# A minibinder for a bacterial cysteine hydrolase

The binder covered a patch of a bacterial cysteine hydrolase made of several helices, neighbouring loops and a stretch of strand near the N terminus. Charged side chains dominated this surface, with a few hydrophobic ones among them.

Target sequence: MISIQSRGDRIYEFSPAATALLVIDFQKEFFMEGIGECLDEMRSILPRVSKLINLVRDLRCKVIHTRESYKPDLSDVNSYRKSLDYVGKSGPLGRFCIVGEPGHEFVEEVQPLPDETVIDKASFGAFYNTSLDDLLRRDGIDHIIICGITTQCCVHSTLREAVDRGYWCLTVADCCAASDFGMHDAALNLIAGEGHLFGWVTDLRDIERSISSFTNT

Starting binder (89 residues): MSSEKDLREFKIELLKAAYLYLRDGGDPDSTSDQIIRNLVEIAREIVEENDFNVSESELKTNVRRAYSLLTGYDDPDSELDEILEVFLR

All structures and binding changes here were computed, not measured. Each mutant was built on the baseline, the best design up to that point, and compared with it. Mutations were always in the binder.

## 1. Asp27 to Lys, Asp29 to Thr

Asp27 to Lys with Asp29 to Thr greatly weakened predicted binding, and no reliable pose emerged. In this binder loop, Asp27 had grazed target Arg205 and the Asp29 backbone had hydrogen bonded to target Arg209. Removing two acids and adding a base beside these arginines was probably unfavourable. The baseline stayed.

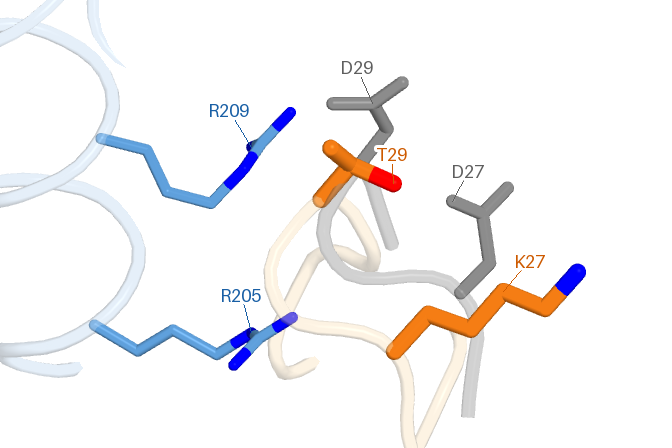
Asp27 to Lys and Asp29 to Thr laid onto the baseline pose by target Arg205 and Arg209, with old side chains gray, new ones orange and target residues blue. Dashes in these pictures mark polar contacts in a single prediction; the text goes by what most predictions agree on, which may be fewer bonds.

## 2. Gly72 to Asp

The consequence of Gly72 to Asp was much weaker predicted binding, with no convincing placement of the binder. Gly72, in helix 3, had lightly touched target Ser44, Pro47 and Arg48. An acid might seem suited to the arginine, but there may have been too little room for it. Gly72 was retained.

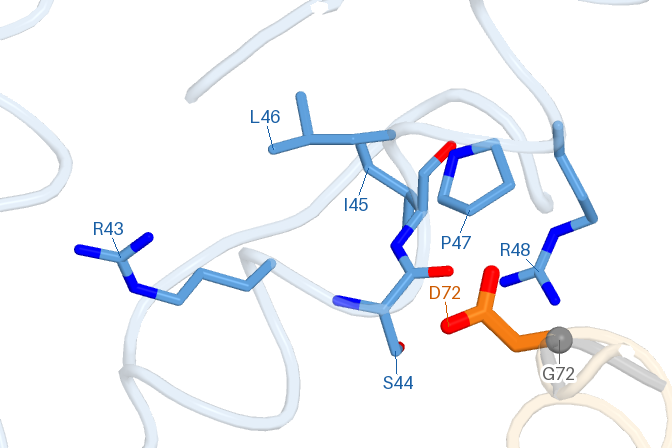
Gly72 to Asp laid onto the baseline pose by target Ser44, Pro47 and Arg48.

## 3. Arg64 to Lys

The verdict on Arg64 to Lys was destabilizing for modelled binding. Both side chains, on helix 3, packed against target Phe181 near the like charge of target Arg7. Lysine even added a salt bridge to target Asp185 and a hydrogen bond to Asn189, so the contacts did not explain the loss. Arg64 stayed.

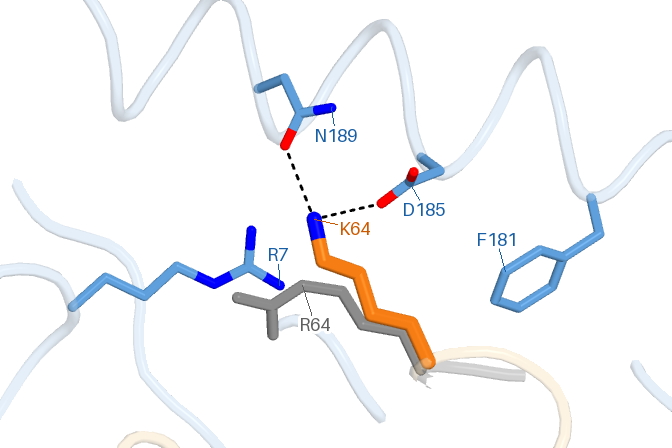
Arg64 to Lys with target Arg7, Phe181, Asp185 and Asn189.

## 4. Arg89 to Ser

Arg89 to Ser sharply weakened predicted binding and left the pose uncertain. The binder's C-terminal arginine had only brushed target Glu37. Its charge may have suited that acidic edge, but so slight a contact did not account for so large a drop. The mutation was discarded.

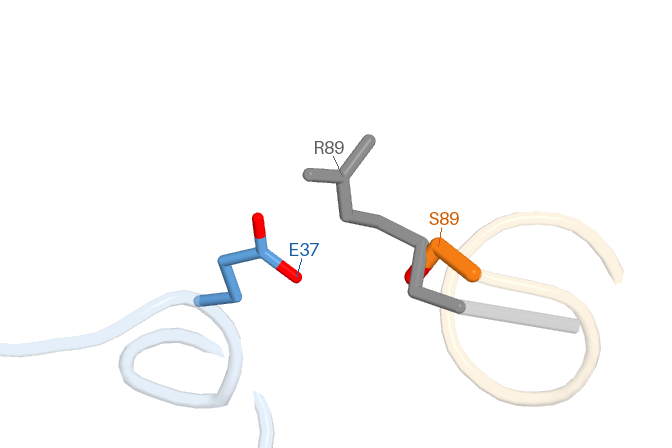
Arg89 to Ser laid onto the baseline pose by target Glu37.

## 5. Ser30 to Ala, Ser32 to Asp

Ser30 to Ala with Ser32 to Asp resulted in far weaker computed binding and no dependable pose. The Ser30 backbone had bonded to target Arg205, while Ser32, starting helix 2, had hydrogen bonded to target Asp203 and Asp206. Placing a third acid between those two was the likelier problem, though neither mutation was tested alone. Both serines stayed.

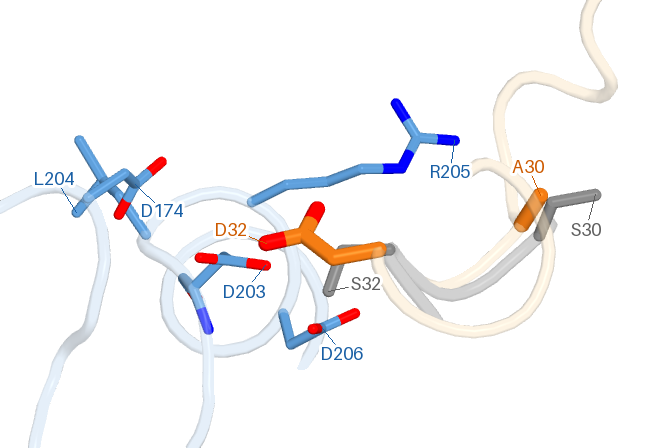
Ser30 to Ala and Ser32 to Asp laid onto the baseline pose by target Asp203, Arg205 and Asp206.

## 6. Ser68 to Phe

Ser68 to Phe was predicted to be stabilizing for binding. On helix 3, the serine had hydrogen bonded to target Arg48 through both side chain and backbone. Phenylalanine kept the backbone bond and packed against target Glu41, Ile45, Asp174 and Phe181, apparently filling a partly hydrophobic hollow. Binder Arg64 also gained a salt bridge to target Asp185, and binder Asp27 a backbone bond to target Arg205. This mutant became the baseline.

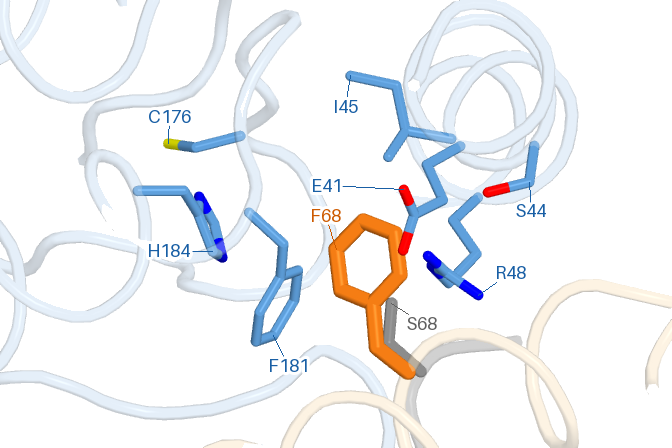
Ser68 to Phe with target Glu41, Ile45, Arg48 and Phe181.

## 7. Phe68 to Thr

Phe68 to Thr weakened predicted binding. Threonine held the backbone bond to target Arg48 but lost the ring's packing, presumably being too short to span the hollow. The salt bridge from binder Arg64 to target Asp185 disappeared too. Phe68 was kept.

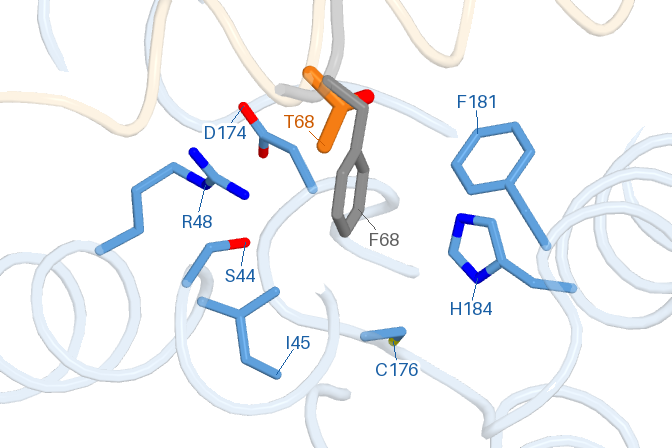
Phe68 to Thr with target Ile45, Arg48, Asp174 and Phe181.

## 8. Asp29 to Glu

Asp29 to Glu preserved computed binding. Either residue bonded to target Arg209 through its backbone, and the loop kept its negative charge, so the extra length seemed to matter little. The baseline was unchanged.

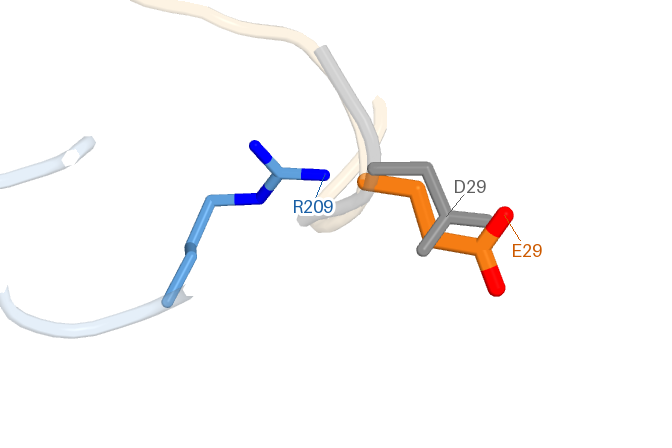
Asp29 to Glu with target Arg209.

## 9. Thr61 to Arg, Phe68 to Arg

Thr61 to Arg with Phe68 to Arg proved destabilizing for modelled binding. Arg61, on helix 3, still packed on target Phe181 and Asp185 but lost threonine's hydrogen bond to the latter. Arg68 bonded to target His184 and the backbone of Ala173 and Cys176, yet gave up packing on Ile45 and brought a positive charge close to Arg48. Binder Arg64 also left target Phe181. The new polar bonds apparently could not cover these costs, and neither mutation was kept.

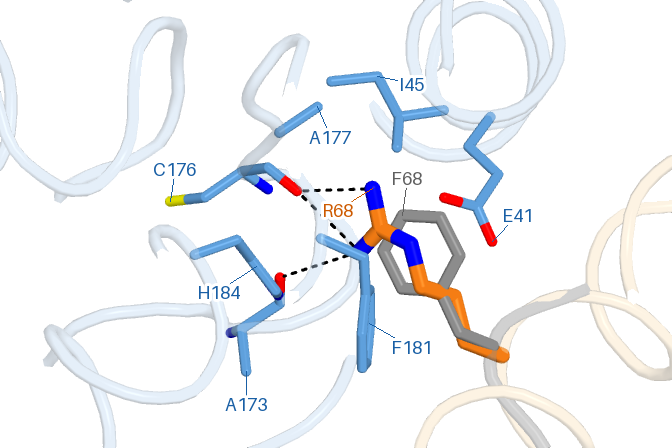
Phe68 to Arg with target Ile45, Ala173, Cys176, Phe181 and His184.

## 10. Arg37 to Glu, Gly72 to Lys, Arg89 to Thr

Together, Arg37 to Glu, Gly72 to Lys and Arg89 to Thr weakened predicted binding. Two salt bridges vanished: from Arg37 in helix 2 to target Asp9, and from Arg89 to target Asp40, a partner it had in this baseline. Lys72 packed on target Ser44, but near the positive Arg48. The lost bridges were a plausible cause, though the effects could not be separated. All three were dropped.

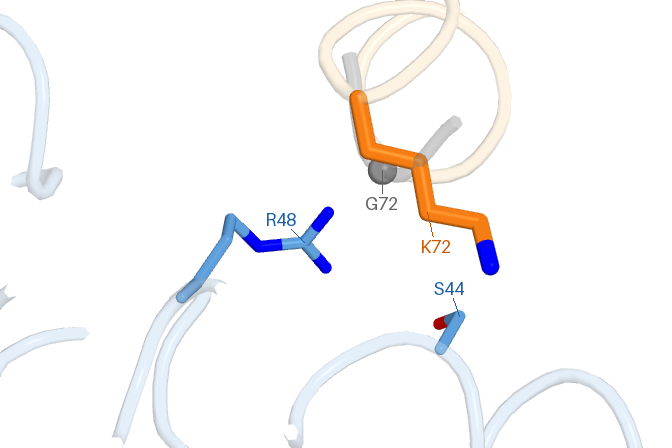
Gly72 to Lys with target Ser44 and Arg48.

## 11. Pro28 to Gln, Leu69 to Lys

Pro28 to Gln with Leu69 to Lys left expected binding about the same. The backbone bond at loop position 28 moved from target Arg209 to Arg205. Lys69, on helix 3, packed against target Glu41 as leucine had, without forming a salt bridge. The baseline stood.

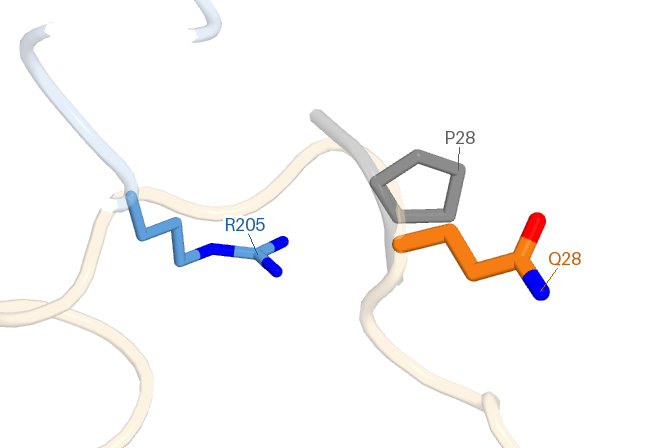
Pro28 to Gln with target Arg205.

## 12. Gly26 to Met, Asp29 to Glu, Val86 to Ile

The combination of Gly26 to Met, Asp29 to Glu and Val86 to Ile was stabilizing for computed binding. Met26 packed on target Arg205, where the loop glycine had made no lasting contact, although binder Asp27 lost its backbone bond to that arginine. Glu29 still bonded to target Arg209, and Ile86 in helix 4 packed on target Asp40 as valine had. Since Glu29 alone had been neutral, the larger hydrophobic side chains probably supplied the gain. All three entered the baseline.

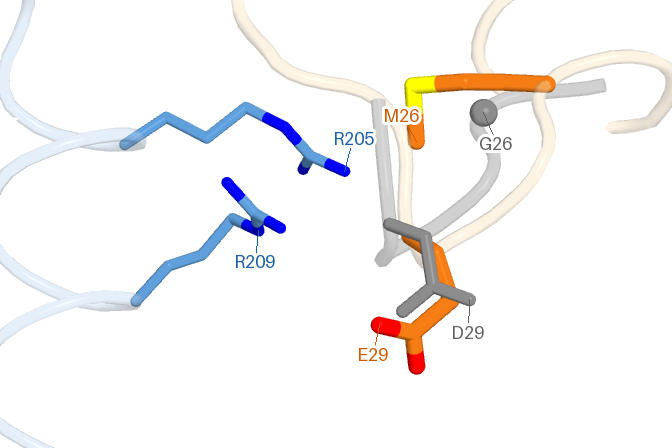
Gly26 to Met and Asp29 to Glu with target Arg205 and Arg209.

## 13. Arg65 to Gln, Thr71 to Lys

Arg65 to Gln with Thr71 to Lys severely weakened predicted binding, giving no trustworthy pose. On helix 3, Arg65 had formed a salt bridge with target Glu41 and packed on Phe181, while the Thr71 backbone had bonded to target Arg48. Losing the bridge or putting a long side chain beside Arg48 could each have hurt. Neither mutation was adopted.

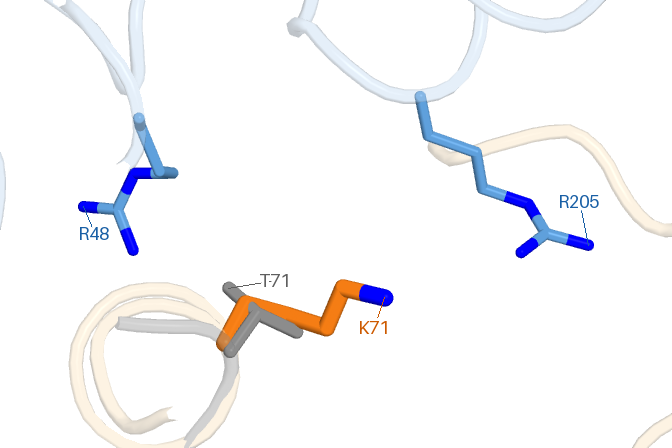
Thr71 to Lys laid onto the baseline pose by target Arg48 and Arg205.

## 14. Thr31 to Ser, Ile35 to Leu, Arg65 to Tyr

The outcome of Thr31 to Ser, Ile35 to Leu and Arg65 to Tyr was preserved binding in the model. Ser31 in the loop and Leu35 in helix 2 maintained packing on target Gln5 and Arg205, respectively. Tyr65 traded the salt bridge to target Glu41 for a hydrogen bond and packing, and still lay against Phe181, suggesting that charge was not essential here. Binder Asp33 gained packing on target Arg7, while binder Leu69 lost it on target Glu41. The baseline remained.

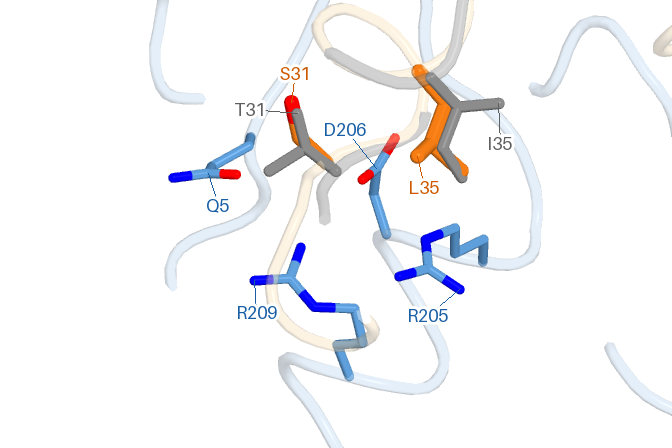
Thr31 to Ser and Ile35 to Leu with target Gln5 and Arg205.

## 15. Thr31 to Tyr, Thr71 to Glu

Thr31 to Tyr with Thr71 to Glu was strongly destabilizing for predicted binding, and the binder could not be placed with confidence. A ring may have been too bulky against target Gln5, where threonine and serine had both fitted. Position 71, by target Arg48, had now carried either charge in a much poorer mutant, hinting at a size limit, though it was never mutated alone. Both threonines stayed.

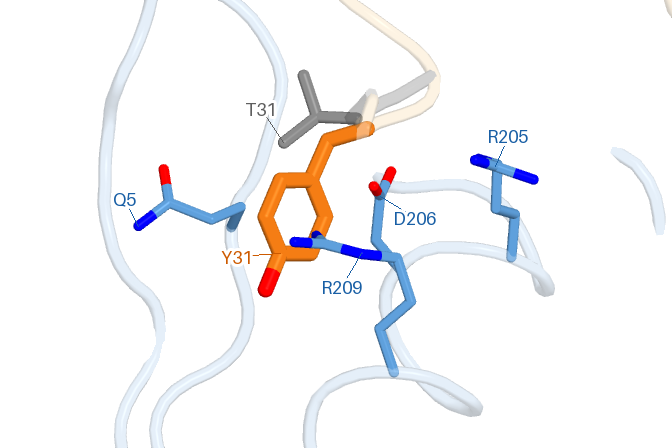
Thr31 to Tyr laid onto the baseline pose by target Gln5, Arg205, Asp206 and Arg209.

## 16. Ile36 to Val, Gly72 to Ala

Ile36 to Val with Gly72 to Ala improved predicted binding. Position 36, in helix 2, made no stable target contact either way, and Ala72 only grazed target Ser44 and Arg48. Binder Asp33 gained packing on target Arg7, while binder Ser32 lost its hydrogen bond to target Asp203. These contacts offered little explanation, but alanine may have steadied helix 3 while staying small enough to fit. Both mutations were carried forward.

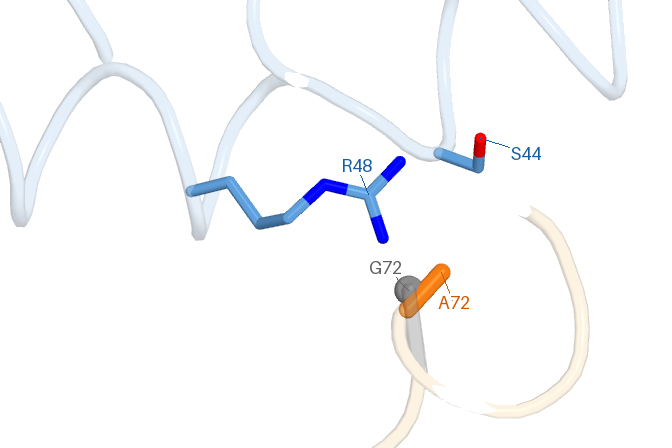
Gly72 to Ala with target Ser44 and Arg48.

## 17. Arg64 to Leu, Phe68 to Ala

Arg64 to Leu with Phe68 to Ala led to much weaker modelled binding. Leu64 still packed on target Phe181 but could not form the salt bridge to Asp185. Ala68 retained only the backbone bond to target Arg48, presumably leaving the hollow empty. Binder Asp33 and Thr61 lost packing on target Arg7 and Asp185, respectively, though binder Arg65 gained some on target Glu41. The baseline was retained.

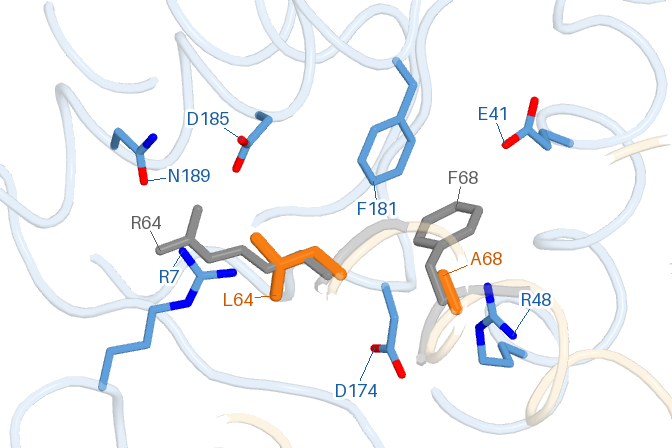
Arg64 to Leu and Phe68 to Ala with target Arg48, Asp174, Phe181 and Asp185.

## 18. Ser30 to Asp, Ala43 to Gly, Tyr67 to Trp

Ser30 to Asp, Ala43 to Gly and Tyr67 to Trp were jointly neutral for predicted binding. Asp30 kept the backbone bond to target Arg205, and position 43 in helix 2 stayed out of contact. On helix 3, Trp67 hydrogen bonded to target Asp203 and packed on Arg205, both of which tyrosine had only skimmed. Binder Thr71 gained a backbone bond to target Arg48. Glycine's cost to the helix may have offset these additions. None of the three was kept.

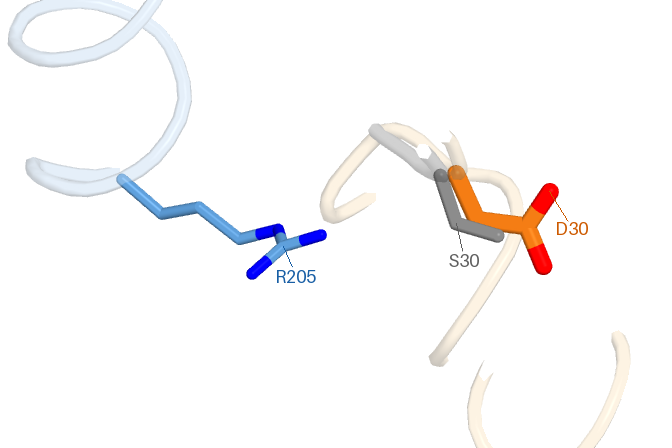
Ser30 to Asp with target Arg205.

## The final design

Mutant 16 was the best overall, with a confidently modelled interface and far better predicted binding than the start. It carried Gly26 to Met, Asp29 to Glu, Ile36 to Val, Ser68 to Phe, Gly72 to Ala and Val86 to Ile.

Final binder: MSSEKDLREFKIELLKAAYLYLRDGMDPESTSDQIVRNLVEIAREIVEENDFNVSESELKTNVRRAYFLLTAYDDPDSELDEILEIFLR

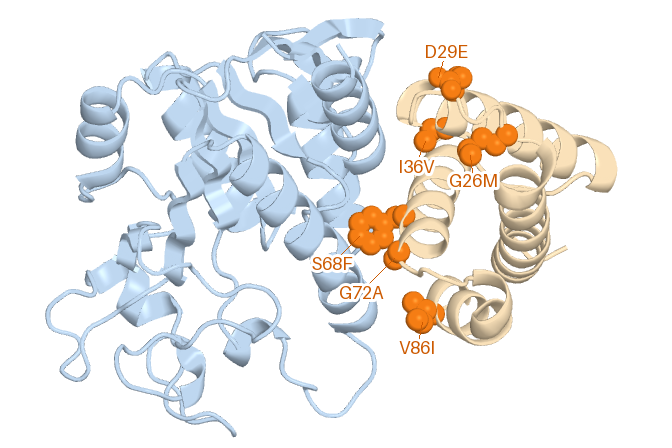
The final complex, with the target pale blue, the binder pale orange and side chains that differ from the start as orange spheres.

## What the target wanted from a binder

The predictions favoured an aromatic ring at binder position 68, against target Ile45, Asp174 and Phe181. This was the only gain traced to a single mutation, and designs with small residues or arginine there fared worse. Around it, they favoured binder Thr61 and Arg64 on target Phe181 and Asp185, and a long side chain at 65, arginine or tyrosine, able to bond to target Glu41. Small residues looked safest at binder positions 71 and 72, near target Arg48.

Against target Arg205 and Arg209, the predictions favoured an acidic loop bonding through its backbone, flanked by hydrophobic side chains at binder positions 26 and 35. They also favoured a small residue at 31, serine at 32 by target Asp203 and Asp206, and arginines at 37 and 89 for target Asp9 and Asp40, though much of this evidence came from combined mutations.

The changes to avoid, on these predictions, were emptying the hollow at binder position 68, replacing Arg64 or Arg89, putting bulk or charge at 71 and 72, and bringing like charges up to the target's arginines or paired aspartates.